The target is the transcription regulator Rrf2-like protein.

Target sequence: MVRTLKDAIILSEIKETPKTSEQIAESMRISKPHVTKSLSAMKKSGLVRGRGTYIITSKGRTHFDNTLRKIDGRP

Starting nanobody, numbered sequentially along the chain: QVQLAESGGGLVQPGGSLRLSCSASGGSGPILLMGWYRQAPGKQRELVASITGRRGSNTNYADSVKGRFTISRDNVEKRVYLEMNNLKPEDTAVYYCNAFAGGRLYWGQGTQVTVSS

Modelled complex:
Amino acid sequence: MVRTLKDAIILSEIKETPKTSEQIAESMRISKPHVTKSLSAMKKSGLVRGRGTYIITSKGRTHFDNTLRKIDGRP
Amino acid sequence: QVQLAESGGGLVQPGGSLRLSCSASGGSGPILLMGWYRQAPGKQRELVASITGRRGSNTNYADSVKGRFTISRDNVEKRVYLEMNNLKPEDTAVYYCNAFAGGRLYWGQGTQVTVSS
Repeated sequence: MVRTLKDAIILSEIKETPKTSEQIAESMRISKPHVTKSLSAMKKSGLVRGRGTYIITSKGRTHFDNTLRKIDGRP
Repeated sequence: QVQLAESGGGLVQPGGSLRLSCSASGGSGPILLMGWYRQAPGKQRELVASITGRRGSNTNYADSVKGRFTISRDNVEKRVYLEMNNLKPEDTAVYYCNAFAGGRLYWGQGTQVTVSS
């Protein structure tokens, strides 16, 4: 859940516009190494494509939608 | 660590408008995501809208509310708003604010929105 939600936030950064890992890290105010590690893992899973500039795939869009829809937790 | 407080719920006629507000207090570091979820009696909690990115540049909406609801975030990124227009009876639910910060997801206690003639 927690790792999955961070990945969804990274995907939201590139959902409409391709971005570099630096642009994502700056927007999220987290370290670039954390973003790069997450992007590398998501690229291996087919959720994103690209080098330097990352682009969301259709699989990535589905993963994003499912993650937000299935957020667990109780008020 | 982070506490969330919702306000702005109430009873409204169909076609009416409400503005929900949620403020975050406590904690340190950036709040990476804030959003609104709702739960009607007997139904699962569903996403309404979420906002991420610096200056709230990345928004996401459930299909059922697109064009009617607007999520926004204040300049210090610790308060989120949900402007709800053209409200319908099916929008009746408890609305929960959430926030992802410091590796954890936090939830508010909810505010009731009732749309009825």

All structures and outcomes here are computed predictions, and none has been confirmed by experiment.

## Mutant 1

How is predicted binding affected by P30N, L33T and T52S? Negatively. In the starting design, binder Pro30 rests against target Arg29, while binder Leu33 and Thr52 touch target Ile9, with Thr52 also hydrogen-bonding to target Ser12. The mutant cannot be placed reliably. Losing nonpolar surface against Ile9 may matter, but no single swap can be blamed.

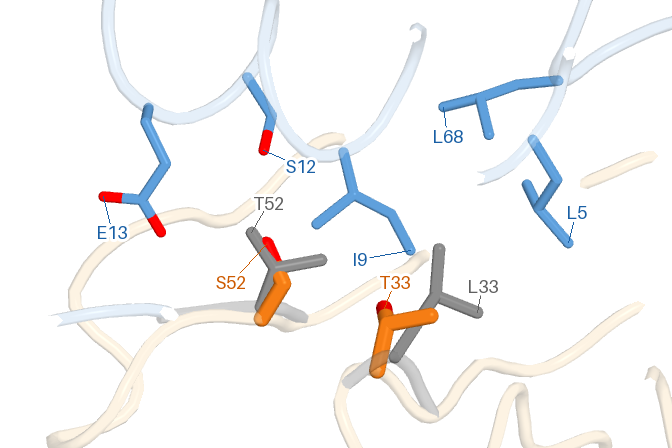
L33T and T52S are overlaid on the earlier pose near target Ile9 and Ser12, with old side chains gray, new ones orange and target residues blue. In every panel, a dashed line is a polar contact in that particular model; the discussion ignores those that don't recur across predictions.

## Mutant 2

Would G103L be expected to raise or lower binding relative to the working design, still the starting sequence? Neither, most likely. Gly103 in the binder's CDR3 loop has no stable partner. Leucine reaches target Val2, but this hydrophobic contact apparently adds little, and glycine stays.

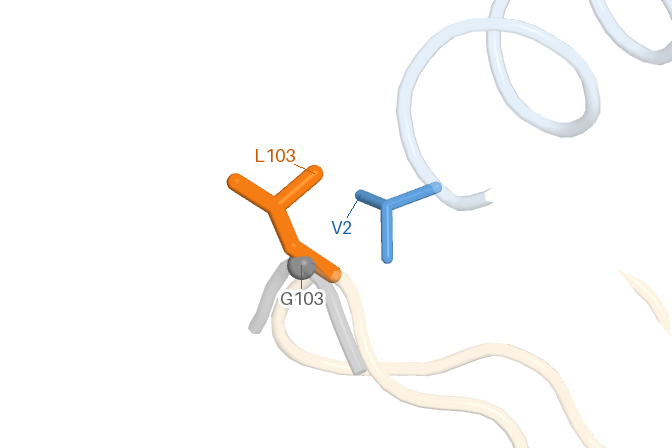
G103L is shown beside target Val2.

## Mutant 3

Is the mutant with P30Y, L33N and N98D predicted to bind less well than the working design? Yes, and its position on the target is uncertain. The swaps alter the binder's contact with target Arg29, put a polar amide where Leu33 met target Ile9, and add a charge where Asn98 grazed target Ile71. The last two could be poor matches for those oily neighbors.

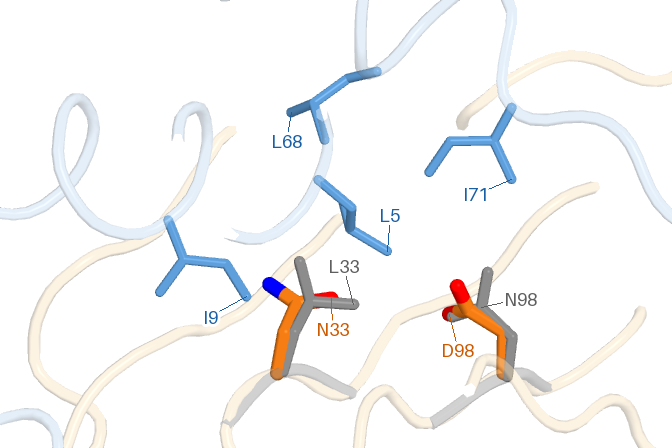
L33N and N98D are overlaid on the earlier pose near target Ile9 and Ile71.

## Mutant 4

What does T52Q do to predicted binding? It weakens it. Thr52, in the binder's CDR2 loop, fits against target Ile9 and hydrogen-bonds to target Ser12. With glutamine, no dependable pose emerges. A long, flexible polar side chain probably suits this spot less well than a compact, branched one.

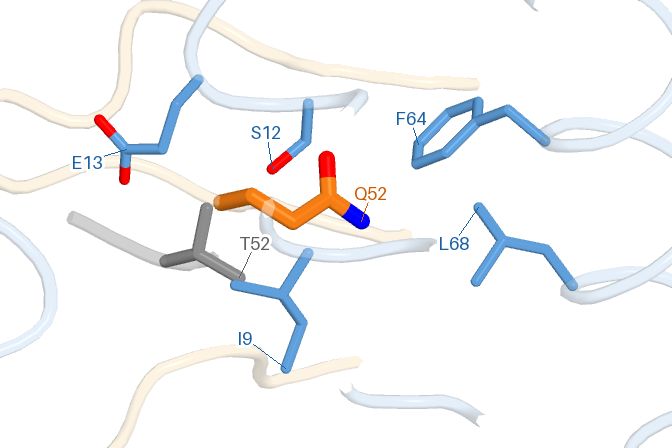
T52Q is shown with target Ile9, Ser12 and Phe64.

## Mutant 5

Should L32Y, L33I and N58Y together raise or lower binding? Lower it, most likely. In the working design, binder Leu32 lies against target Ile9, Met28 and Ile30, Leu33 shares Ile9, and binder Asn58 hydrogen-bonds to target Glu13. The mutant has no trustworthy pose, so the effects of the two rings and the altered branching cannot be separated.

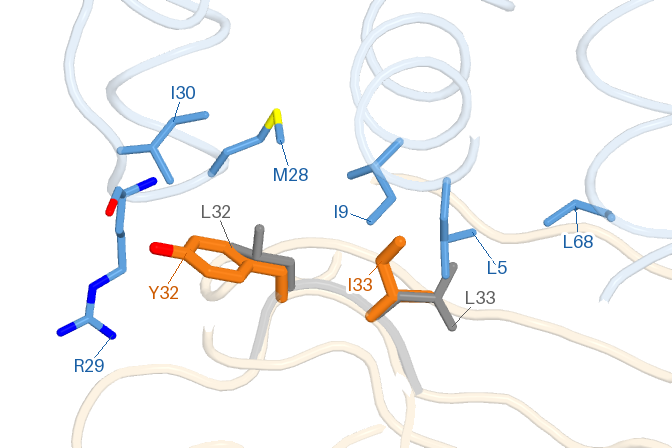
L32Y and L33I are overlaid on the earlier pose near target Ile9, Met28 and Ile30.

## Mutant 6

Do L32T, N58K and L105V leave the nanobody binding less well? Yes, according to the prediction, which settles on no clear arrangement. Threonine shrinks the binder's cover over target Ile9, Met28 and Ile30, and valine shortens the side chain touching target Ile71. Lysine might have paired with target Glu13, but any such benefit fails to rescue the combination.

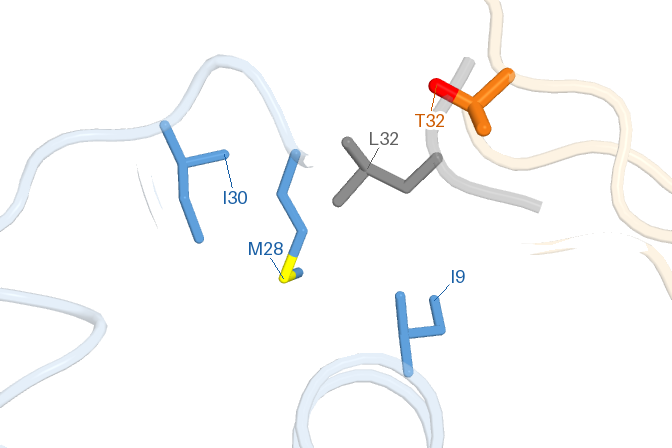
L32T is overlaid on the earlier pose beside target Ile9, Met28 and Ile30.

## Mutant 7

How does computed binding respond to L32E, L33M and N58L? It falls, and the docking becomes unreliable. Glutamate brings a charge to the hydrophobic patch that binder Leu32 covered, methionine changes the fit against target Ile9, and leucine cannot keep the side-chain hydrogen bond from binder Asn58 to target Glu13. Any of these could contribute, and the starting sequence remains the working design.

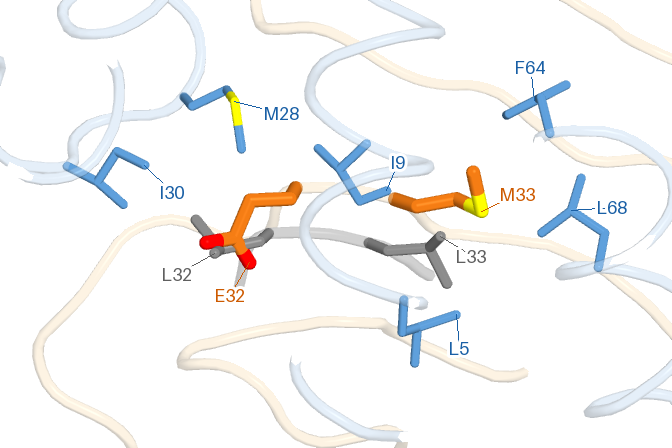
L32E and L33M are shown with target Ile9, Met28 and Ile30.

## Mutant 8

Would T52V be expected to raise or lower binding? Raise it, by a large margin. Valine has threonine's shape with a methyl in place of the hydroxyl. It gives up the hydrogen bond to target Ser12 but packs against Ile9, Ser12 and now Phe64, suggesting that the site prefers a compact nonpolar group.

Elsewhere, binder Arg54 gains a hydrogen bond to the backbone of target Ser27, binder Leu33 loosens from Ile9, and binder Asn58 loses its bond to target Glu13. T52V joins the working design.

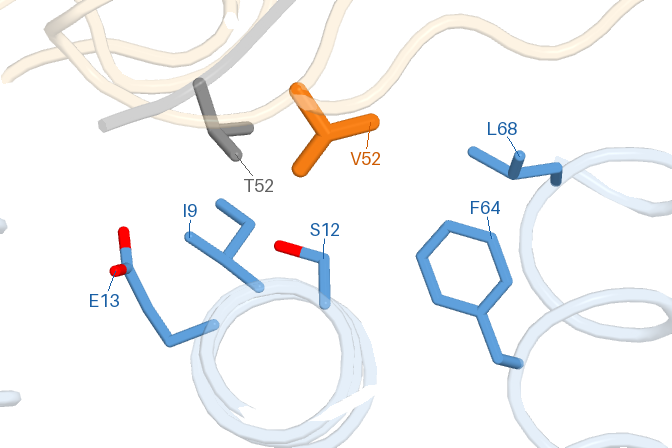
T52V is shown with target Ile9, Ser12 and Phe64.

## Mutant 9

Is the N98Y mutant predicted to bind less well than the new working design? Yes, far less well. Binder Asn98 only brushes target Ile71, yet tyrosine here leaves the complex without a convincing pose. So slight a contact does not explain the loss, although the ring may crowd the interface or disturb CDR3.

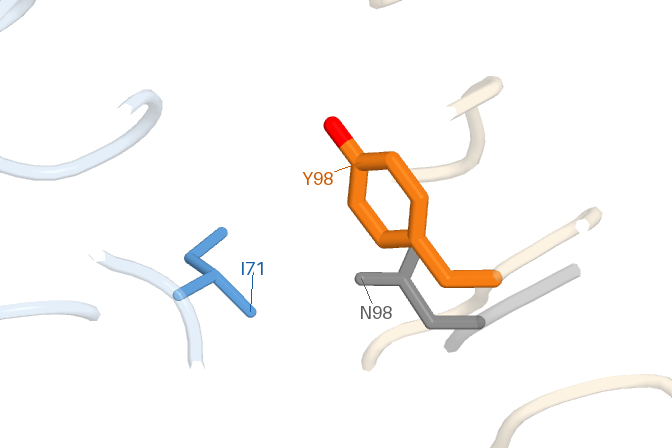
N98Y is shown beside target Ile71.

## Mutant 10

How is predicted binding affected by L33I, F100L and G103D? Very negatively. Binder Phe100 spreads across target Val2, Leu5 and Ile9, whereas binder Leu33 and Gly103 make only glancing contact. The mutant cannot be docked with confidence. Losing the broad aromatic ring is a plausible cause, though that swap is not tested alone.

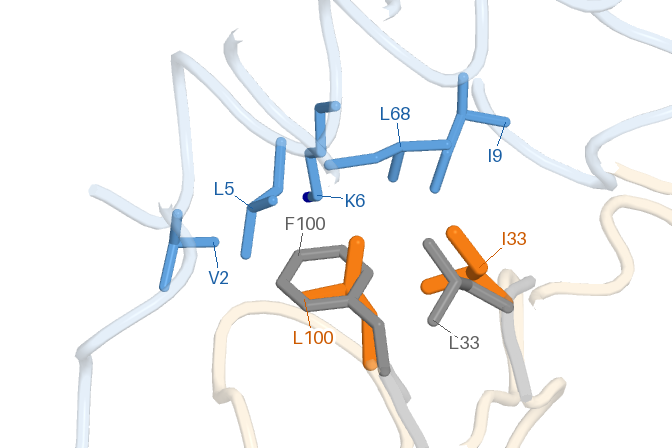
F100L and L33I are shown with target Val2, Leu5 and Ile9.

## Mutant 11

Are L32W, G102I and G103D likely to raise or lower binding? Raise it, the prediction says. Binder Leu32 touched target Ile9 and Met28; tryptophan keeps these, extends to Lys6 and Ile30, and hydrogen-bonds to the Met28 backbone. Binder Asp103 settles against target Val2 and forms a salt bridge with Lys6, while binder Ile102 finds no lasting partner.

Binder Leu33 also regains its hold on Ile9. The credit cannot be divided among the swaps, and all three are carried forward.

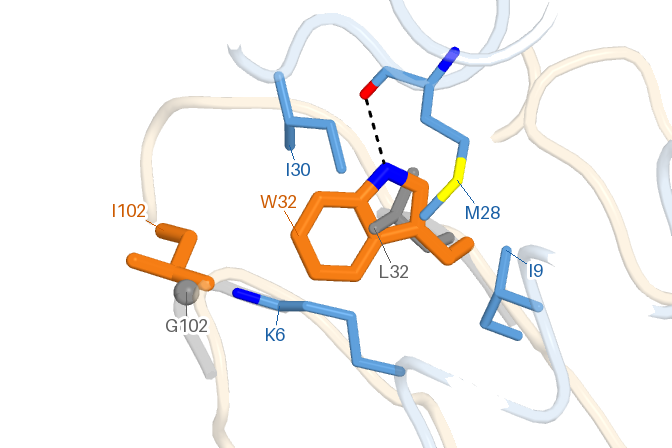
L32W and G102I are shown with target Lys6, Ile9, Met28 and Ile30.

## Mutant 12

Does the D103F mutant bind less well than the working design? No, it is predicted to bind about as well. Phenylalanine trades the salt bridge and the contact with target Val2 for packing on target Lys6, which binder Trp32 stops touching. The salt bridge therefore seems replaceable. Asp103 stays in the binder.

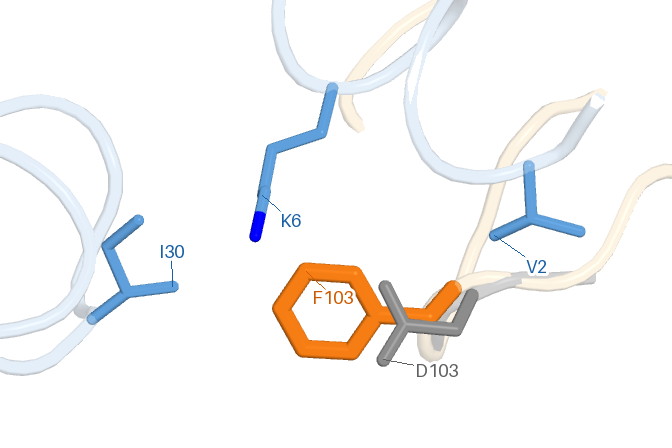
D103F is shown with target Val2, Lys6 and Ile30.

## Mutant 13

What happens to modelled binding with N58D? It improves. Binder Asn58 by now simply leans on target Lys15. Aspartate, nearly the same size, keeps that contact and adds a salt bridge to Lys15 and a hydrogen bond to target Ser12. Binder Leu105 also gains contact with target Ile71. Matching the lysine's charge probably explains the gain, and the swap is kept.

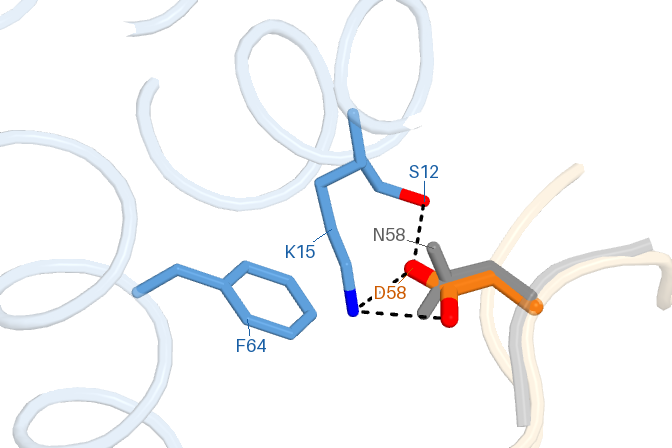
N58D is shown with target Ser12, Lys15 and Phe64.

## Mutant 14

Would P30S be expected to raise or lower binding? Neither; it would likely leave it about the same. Binder Pro30 now only skims target Met28 and Arg29, and serine skims just Arg29. There seems to be little to gain or lose at this edge, so the working design is unchanged.

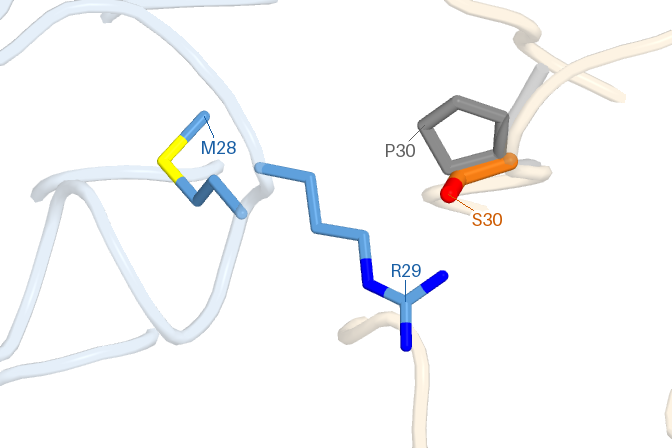
P30S is shown with target Met28 and Arg29.

## Mutant 15

Is the mutant with P30S, W32Y and A101I predicted to bind less well? No, it is predicted to bind better, and it becomes the working design. Binder Tyr32 keeps tryptophan's packing on target Ile9 and Met28 and the bond to the Met28 backbone, but lets go of Lys6 and Ile30. Binder Ser30 grazes Met28, and Ile101, like the alanine before it, has no regular partner.

Binder Arg45 gains a hydrogen bond to the backbone of target Ile71, but the contacts do not clearly explain the improvement. P30S alone made little difference, which points toward the other swaps or the combination. Tyr32 also appeared in mutant 5, so its value may depend on the surrounding sequence.

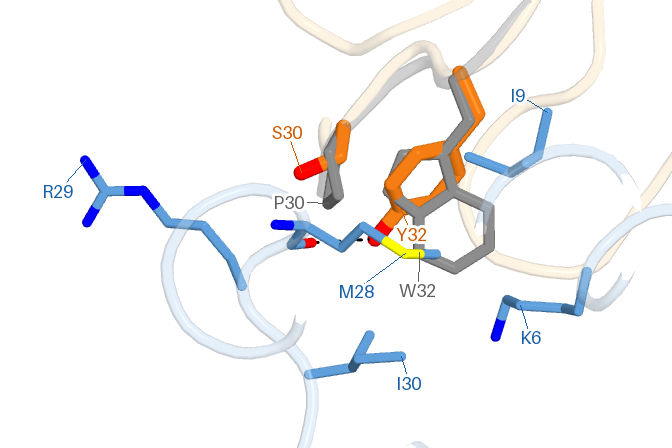
W32Y and P30S are shown with target Ile9, Met28, Arg29 and Ile30.

## Mutant 16

How is expected binding affected by Y32R, L33W and L105T? It drops sharply, and no reliable pose remains. Arginine puts a charge where binder Tyr32 covered target Ile9 and Met28. Tryptophan adds bulk where binder Leu33 met Ile9, and threonine is smaller and more polar than the leucine that touched target Leu5 and Ile71. Each could disrupt hydrophobic packing, and none is kept.

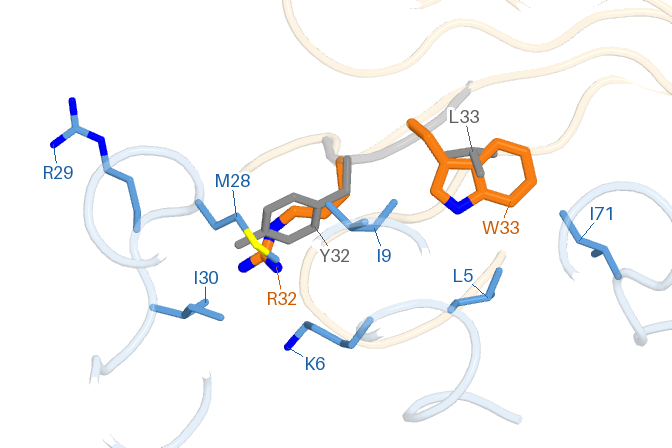
Y32R and L33W are overlaid on the earlier pose near target Leu5, Ile9 and Met28.

## What the target wants

The best design overall is mutant 15, predicted to bind far better than the start and modelled with a confident interface. It carries P30S, L32Y, T52V, N58D, A101I, G102I and G103D.

Final sequence: QVQLAESGGGLVQPGGSLRLSCSASGGSGSIYLMGWYRQAPGKQRELVASIVGRRGSDTNYADSVKGRFTISRDNVEKRVYLEMNNLKPEDTAVYYCNAFIIDRLYWGQGTQVTVSS

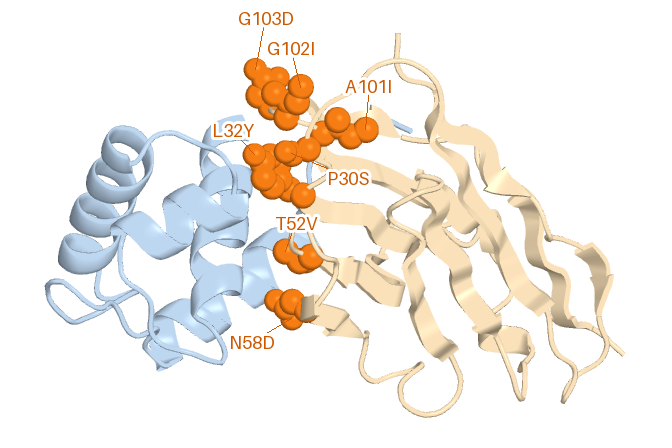
The final complex is shown with the target pale blue, the binder pale orange and the side chains that differ from the start as orange spheres.

The predictions favor hydrophobic cover for target Leu5, Ile9, Met28 and Phe64. On the binder, that means compact, nonpolar valine at 52, an aromatic at 32 that can also hydrogen-bond to the Met28 backbone, and retention of Leu33, Phe100 and Leu105. Every mutant altering those last three fares worse, though always with other swaps present. Beside this patch, the predictions favor aspartate at binder position 58, facing target Lys15 and Ser12.

The nanobody's framework supplies much of the remaining interface. Its Tyr37, Arg45, Leu47, Asn60, Tyr96 and Trp107 hold the target's stretch from Phe64 to Pro75 through packing and backbone hydrogen bonds, while binder Arg54 in CDR2 bonds to the backbone of target Ser27. These positions are never varied, so their preferences are untested.

Binder positions 30 and 103 appear tolerant, and 101 and 102 make no steady contact. The predictions argue most directly against glutamine at 52 and tyrosine at 98, and more tentatively against small polar or charged side chains at 32.